Side-chain replacements in a minibinder against an archaeal response regulatory domain

The target was a response regulatory domain-containing protein from unclassified Nitrososphaerota, possibly a single domain of it.

Target sequence: MSTHLRILIAEDEDKIAESYRIVLKSSGHEVKITKDGQSCVDAYMEELKRIRQERKPANYSKDQQVYTPFDVVLMDYRMPVMDGMEAARRILTAVPGQRIVFASAYLKETLLDSLRHLNRIIELISKPFSLDQLVAVVEDEHLYNQLQKLNVDC

Starting binder sequence: MSKKLSNLLLLLARAIKIKSGEPIYKFFIKGKEGMFYISFTEEGIDEFAEFAAYIFKEDTGEEISEEELYKEIKEMIKKAKEE

Backbone model:
């Protein structure tokens, strides 16, 4: 099934951010780009407020999880200290089920930082990767959702 | 020891096939403090094994051979390619 994902990206390098936007949009997804962790949190919270206002009835049924403002947040790790990991912490505090994917060339450092700052499932794509590999990981949300449910229910 | 290892290194979640290039592999590690979903190519196996050894030591207080983990990870990737 081809789905449209709403994707929030935090990436401070303009050429990299644009390449992500192009490939993800050409794959049928909506993309919003931010340049740092604070801007990412601001955009996230603005969208969260908007969807809560538009859906005055609960956006929830017994058969569905809580609706998230974005289907995935792609968070570059190498942005200045604190903003990527702190951004993730603030987002997950507001919406614990939000899927966040870190993109990092520093696998061990990123995972250790996430242990210190986050309490839940951490998803990371390790650089280097091709743009096609990025799309494939982003689109593979089904397994993440299944494993997230097992972790939450336990 | 092997029982403790299986509790730490649970599953290769899947190989994600890509028409134009090398597959990317999604693993997860279930640690005491959380779960990690890590996507990498075969080039990332060494760093993944280092992290897995670290988590095993943090969770159990025991060290595990990175070479042994490397071999298990390669075997999991081999099986995933048959999928």
């Amino acid at each position: 099934m081809s789905t449209h994902l709403r994707i929030l990206i935090a990436e401070d390098e303009d050429k990299i951010a644009e390449s992500y936007r192009i490939v993800l949009k050409s794959s049928g997804h909506e993309v919003k780009i931010t340049k740092d962790g604070q801007s990412c949190v601001d955009a996230y919270m603005e969208e969260l407020k908007r969807i809560r206002q538009e859906r005055k009835p609960a956006n929830y049924s017994k058969d569905q999880q809580v609706y998230t403002p974005f289907d995935v947040v792609l968070m570059d790790y190498r942005m200045p200290v604190m903003d990527g990991m702190e951004a993730a912490r603030r987002i997950l505090t507001a919406v614990p089920g939000q899927r966040i994917v870190f993109a990092s060339a520093y696998l061990k450092e990123t995972l250790l930082d996430s242990l210190r700052h986050l309490n839940r499932i951490i998803e990371l794509i390790s650089k280097p990767f091709s743009l096609d590999q990025l799309v494939a990981v982003v689109e593979d949300e089904h397994l993440y959702n299944q494993l997230q449910k097992l972790n939450v229910d336990c | 020891m092997s029982k403790k290892l299986s509790n730490l290194l649970l599953l290769l979640a899947r190989a994600i096939k890509i028409k134009s290039g090398e597959p990317i592999y999604k693993f997860f590690i279930k640690g005491k403090e959380g779960m990690f979903y890590i996507s990498f190519t075969e080039e990332g196996i060494d760093e993944f094994a280092e992290f897995a050894a670290y988590i095993f030591k943090e969770d159990t207080g025991e060290e595990i051979s990175e070479e042994e983990l490397y071999k298990e990870i390669k075997e999991m990737i081999k099986k995933a390619k048959e999928e």

All structures and outcomes described here were computed predictions of the interface, and none was measured in a laboratory.

The first mutant changed E to L at position 22, in a binder loop, and predicted affinity rose. Both residues hydrogen-bonded to target Q133 through the backbone, so the local contacts did not explain the gain. Elsewhere, binder F28 picked up target I121, and I38 moved from target L111 to L124. This mutant became the parent, the design on which further replacements were made.

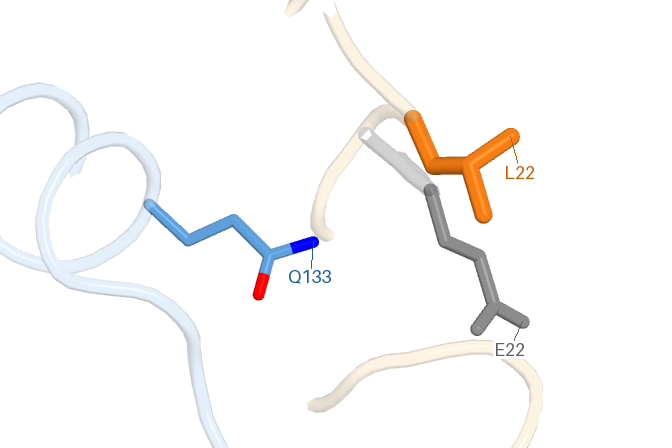
E to L at position 22 beside target Q133, with the old side chain gray, the new one orange and target residues blue. Here and below, any dashes link polar atoms that lie close in one sampled model; only those that persist from model to model count as bonds in the text.

The next mutant combined L to Y at position 12, F to Q at 28, Y to V at 54 and I to A at 55. Computed binding went down sharply. On the binder's strands, Y12 reached target L147, but Q28 lost the phenylalanine's packing against target I121 and L147. In its second helix, the smaller V54 and A55 both left target L111. Reduced nonpolar coverage was a likely cause.

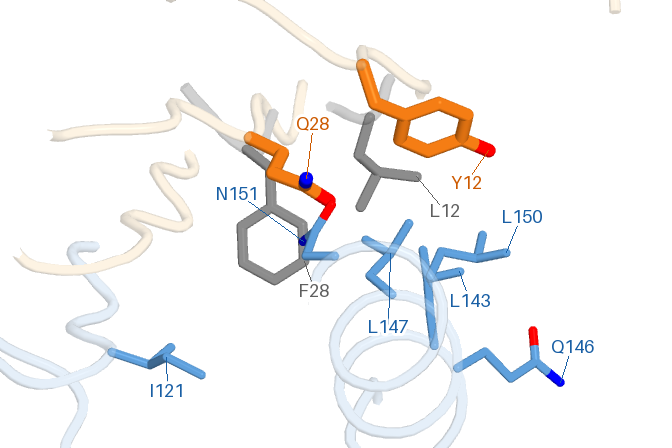
F to Q at position 28 and L to Y at 12, with target I121, L143 and L147.

With M to G at position 1, predicted affinity was much lower. Neither residue at this end of the binder touched the target steadily, and the scattered contact changes elsewhere offered no clear explanation.

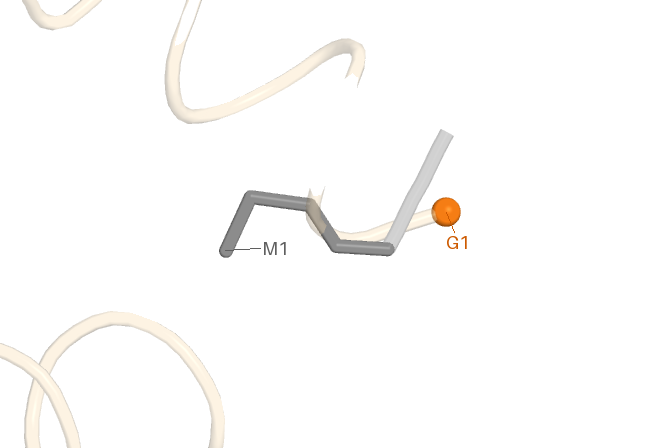
M to G at position 1, with the old binder laid onto the new pose and no target residue near enough to draw.

A mutant carrying M to L at position 35, T to Y at 41, E to D at 47 and F to Q at 51 underperformed badly in silico. It could not be placed reliably on the target. In the parent's second helix, E47 had hydrogen-bonded to the backbone of target L107, and F51 had rested against target L107 and L111. A shorter acid and a polar amide may have served these sites poorly.

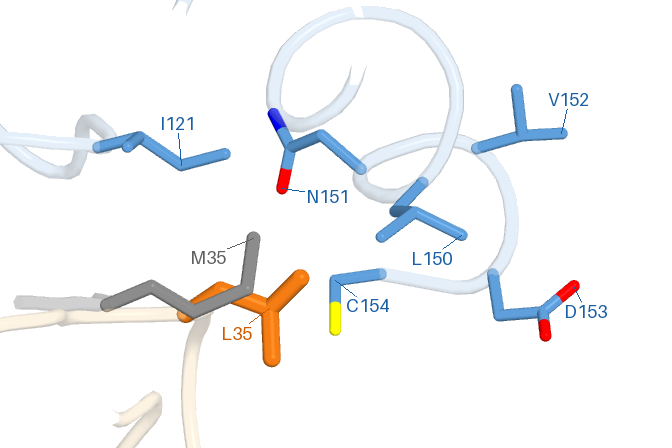
M to L at position 35, with target I121, N151 and C154.

Changing F to R at position 36 and E to F at 43 made the mutant a far weaker binder in prediction. F36, on the binder's third strand, had lain against target L111, I122 and L124, while E43, in a loop, only grazed target P128. The binder took a different pose in which neither new residue made steady contact, plausibly because charged arginine was ill suited to that hydrophobic patch.

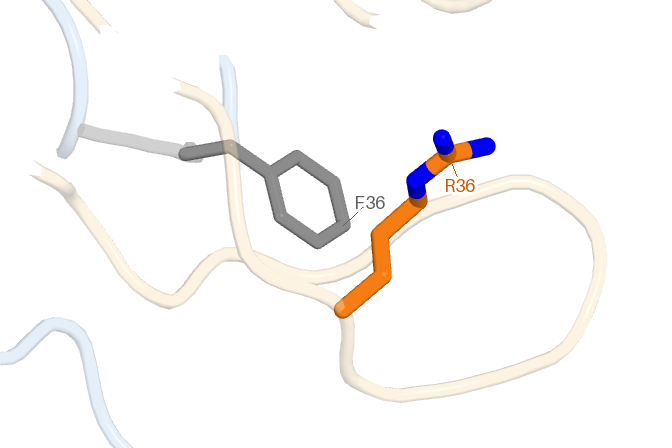
F to R at position 36, with the old binder laid onto the new pose and no target residue within drawing range.

L to G at position 12, L to D at 22, I to K at 38 and I to R at 55 were then combined. Predicted affinity fell steeply, and no dependable pose emerged. Binder I38, on the third strand, had contacted target L107 and L124, and helical I55 had contacted target L111. Placing charges against these leucines was probably costly, although glycine could also have destabilized the binder's first strand.

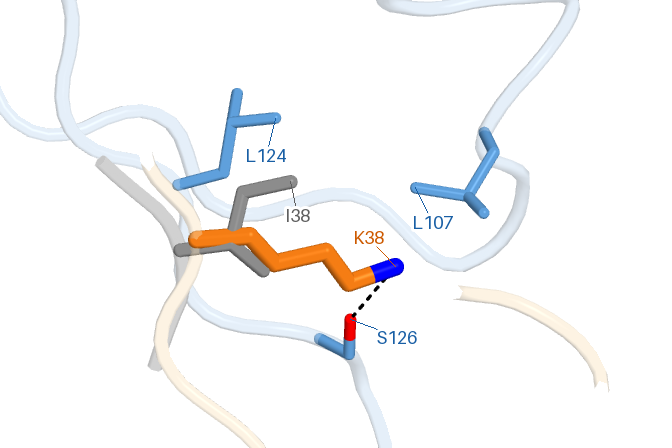
I to K at position 38, with target L107, L124 and S126.

Another mutant joined P to R at position 23, I to K at 24, S to A at 39 and F to Y at 51. Computed binding dropped greatly, leaving the placement uncertain. I24, on the binder's second strand, had covered target I125, Q133 and V137, a largely nonpolar surface unlikely to welcome lysine. The pairing of binder S39 with target L124 and S126 used backbone atoms, which alanine could in principle also supply.

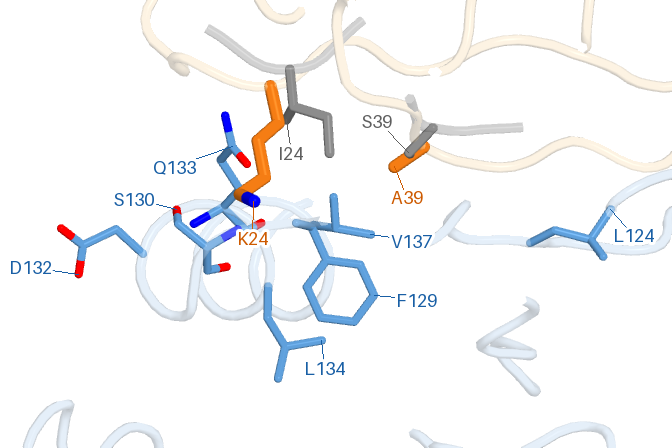
I to K at position 24 and S to A at 39, laid onto the earlier design's pose, with target L124, Q133 and V137.

With K to R at position 17 and Y to I at 37, the mutant outperformed the parent in silico. Loop position 17 made no steady contact in either form. On the binder's third strand, I37 kept the tyrosine's backbone bonds to target I122 and L124 and its packing on E123 and L143, while adding I121, Y144 and L147. A branched, strand-favoring side chain appeared to fit here, though its effect was not isolated. Both replacements were carried forward.

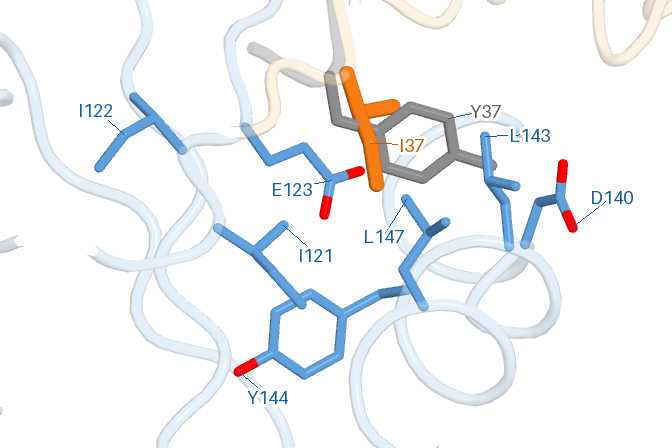
Y to I at position 37, with target I121, E123, L143, Y144 and L147.

Next came K to E at position 26, F to L at 36, I to T at 37 and E to D at 58. Predicted affinity was far lower, with no trustworthy pose. K26, on the binder's second strand, had formed salt bridges with target E123 and D140, so glutamate probably brought repulsion. The smaller L36 and more polar T37 may also have weakened packing along the third strand.

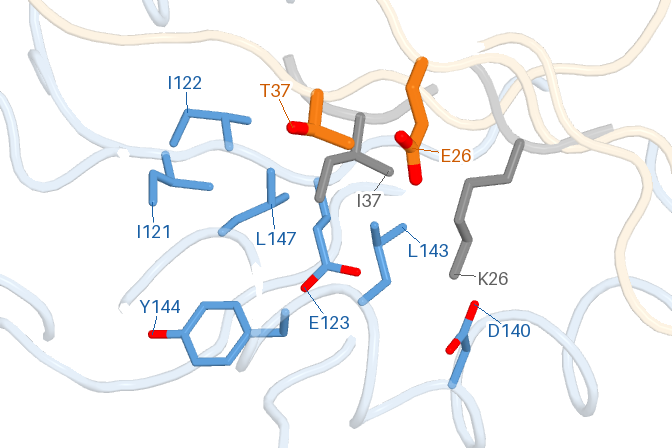
I to T at position 37 and K to E at 26, with target E123, D140 and L143.

Y to F at position 54 left computed binding essentially unchanged. This helical residue stayed against target L112 and added L115, suggesting that its hydroxyl was dispensable. The parent was retained.

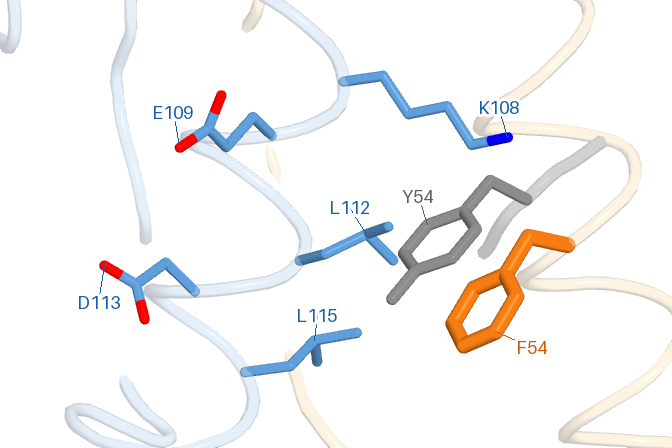
Y to F at position 54, with target K108, L112 and L115.

A mutant with M to L at position 35, I to A at 37, Y to F at 54 and D to S at 59 was expected to be a weaker binder. A37 preserved the backbone pairing but lost target I121, L143, Y144 and L147. In the binder's second helix, S59 gave up the aspartate's salt bridge to target R116. Either loss could have contributed.

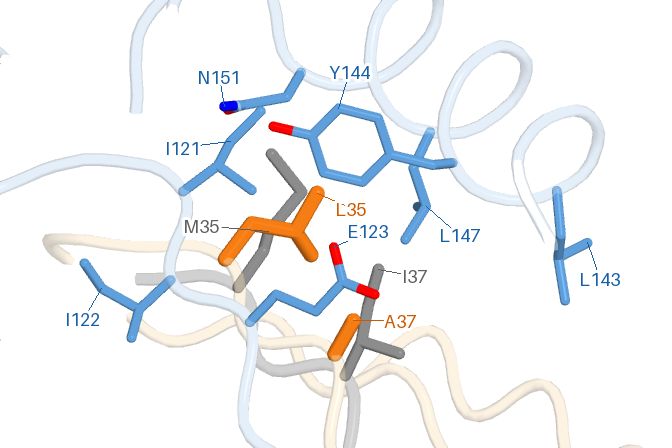
I to A at position 37 and M to L at 35, with target I121, L143, Y144 and L147.

Taken alone, M to L at position 35 held predicted affinity about level. On the binder's third strand, leucine exchanged contact with target N151 for L147 and added a backbone bond to R120. The parent stayed, and the result suggested that positions 37 and 59 had mattered more in the preceding mutant.

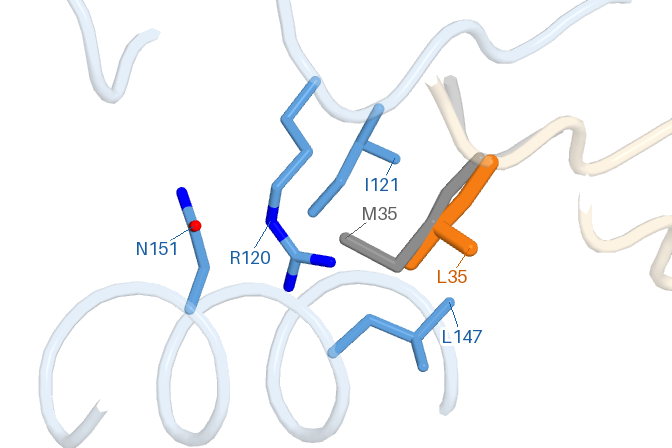
M to L at position 35, with target R120, I121, L147 and N151.

After K to Y at position 26, E to H at 33, M to Y at 35 and I to V at 37, computed binding went far down. Binder Y26 lost the salt bridges to target E123 and D140, Y35 lost the backbone pairing with target I122, and V37 no longer reached target Y144. New contact between loop residue H33 and target N119 apparently could not compensate.

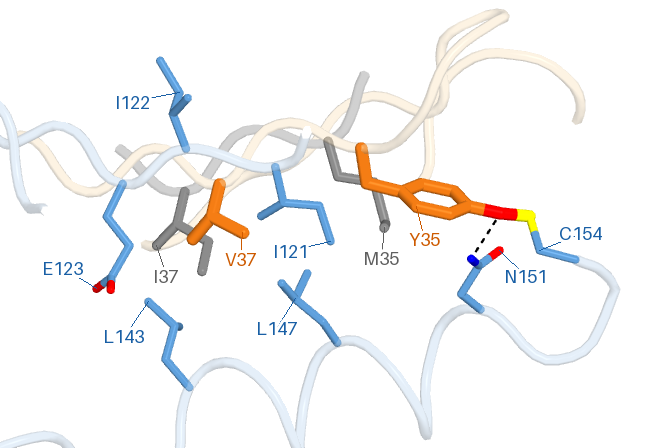
I to V at position 37 and M to Y at 35, with target I121, I122, L147 and N151.

I to L at position 16, M to L at 35, G to Q at 44 and Y to F at 54 together gave a higher predicted affinity. L16, on the binder's first strand, added target A136 to its contacts with V137 and D140. In a loop, where glycine had made no steady contact, Q44 hydrogen-bonded to the backbone of target S126, K127 and P128. Since L35 and F54 had each been neutral alone, L16, Q44 or the combination probably accounted for the rise. This mutant became the parent.

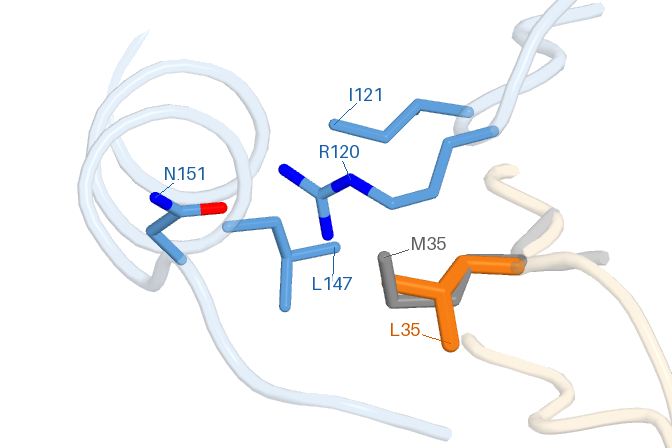
M to L at position 35, with target R120, I121, L147 and N151.

Replacing E with K at position 47 lowered predicted affinity greatly. From the binder's second helix, glutamate had hydrogen-bonded to target S126 and the backbone of Y106 and L107. Lysine bonded instead to the backbone of target A105 and K127. As a hydrogen-bond donor, it presumably could not stand in for an accepting carboxylate.

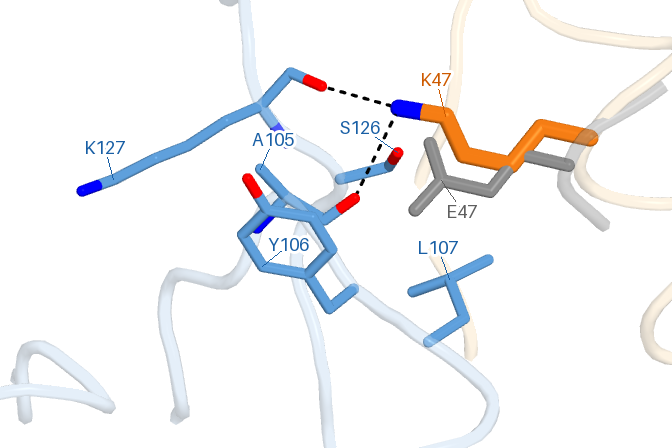
E to K at position 47, with target A105, Y106, L107, S126 and K127.

A mutant bearing A to V at position 13, I to S at 18, E to L at 33 and E to H at 47 substantially underperformed the parent in silico. Binder V13 gained packing on target L143, and S18 a hydrogen bond to target D132, but L33 lost a backbone bond to target R116. H47 merely brushed target L107 and S126, consistent with a need for the glutamate's hydrogen bonds.

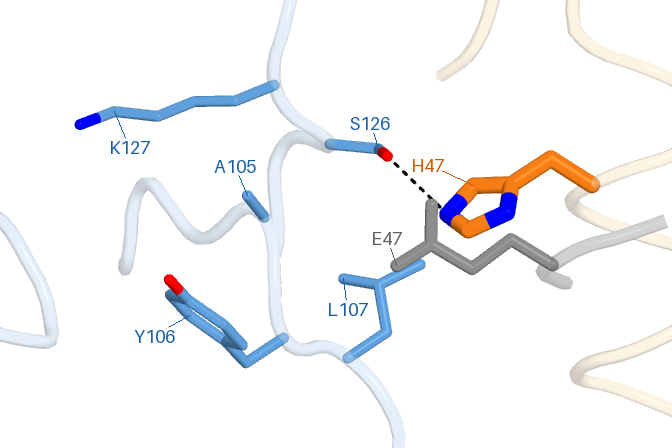
E to H at position 47, with target Y106, L107 and S126.

The best design was therefore the last parent, carrying L16, R17, L22, L35, I37, Q44 and F54. It had a confidently modelled interface and was expected to be a much stronger binder than the starting design.

Final binder sequence: MSKKLSNLLLLLARALRIKSGLPIYKFFIKGKEGLFIISFTEEQIDEFAEFAAFIFKEDTGEEISEEELYKEIKEMIKKAKEE

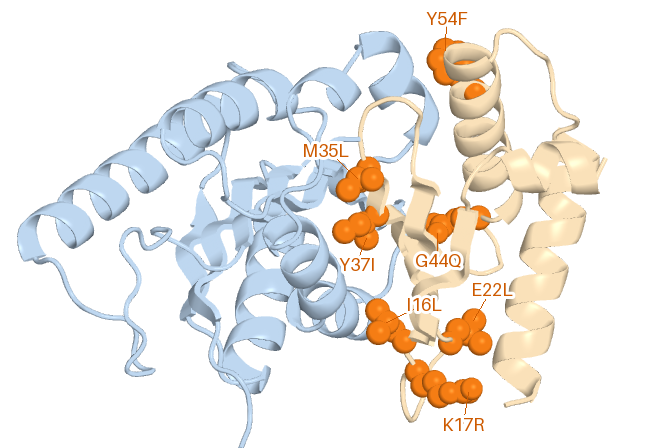
The final complex, with the target pale blue, the binder pale orange and side chains differing from the start as orange spheres.

Overall, the predictions favored a binder strand, positions 35 to 39, paired through its backbone with the target from R120 to S126 and flanked by hydrophobic side chains. Methionine or leucine suited binder position 35, and isoleucine at 37 covered target I121, L143, Y144 and L147, with F28 alongside. Binder F36, I38, F51, I55 and an aromatic residue at 54 covered the patch around target L107, L111, L112 and L124, while L16 and I24 met target V137.

Among polar residues, the predictions favored binder K26 facing target E123 and D140, acids at 58 and 59 facing target R116, Q44 beside target S126 to P128, and E47 bonding to target Y106, L107 and S126. They disfavored replacing E47, losing the charge at 26, and putting small, polar or charged residues on the hydrophobic patches, although most of this evidence came from combined replacements.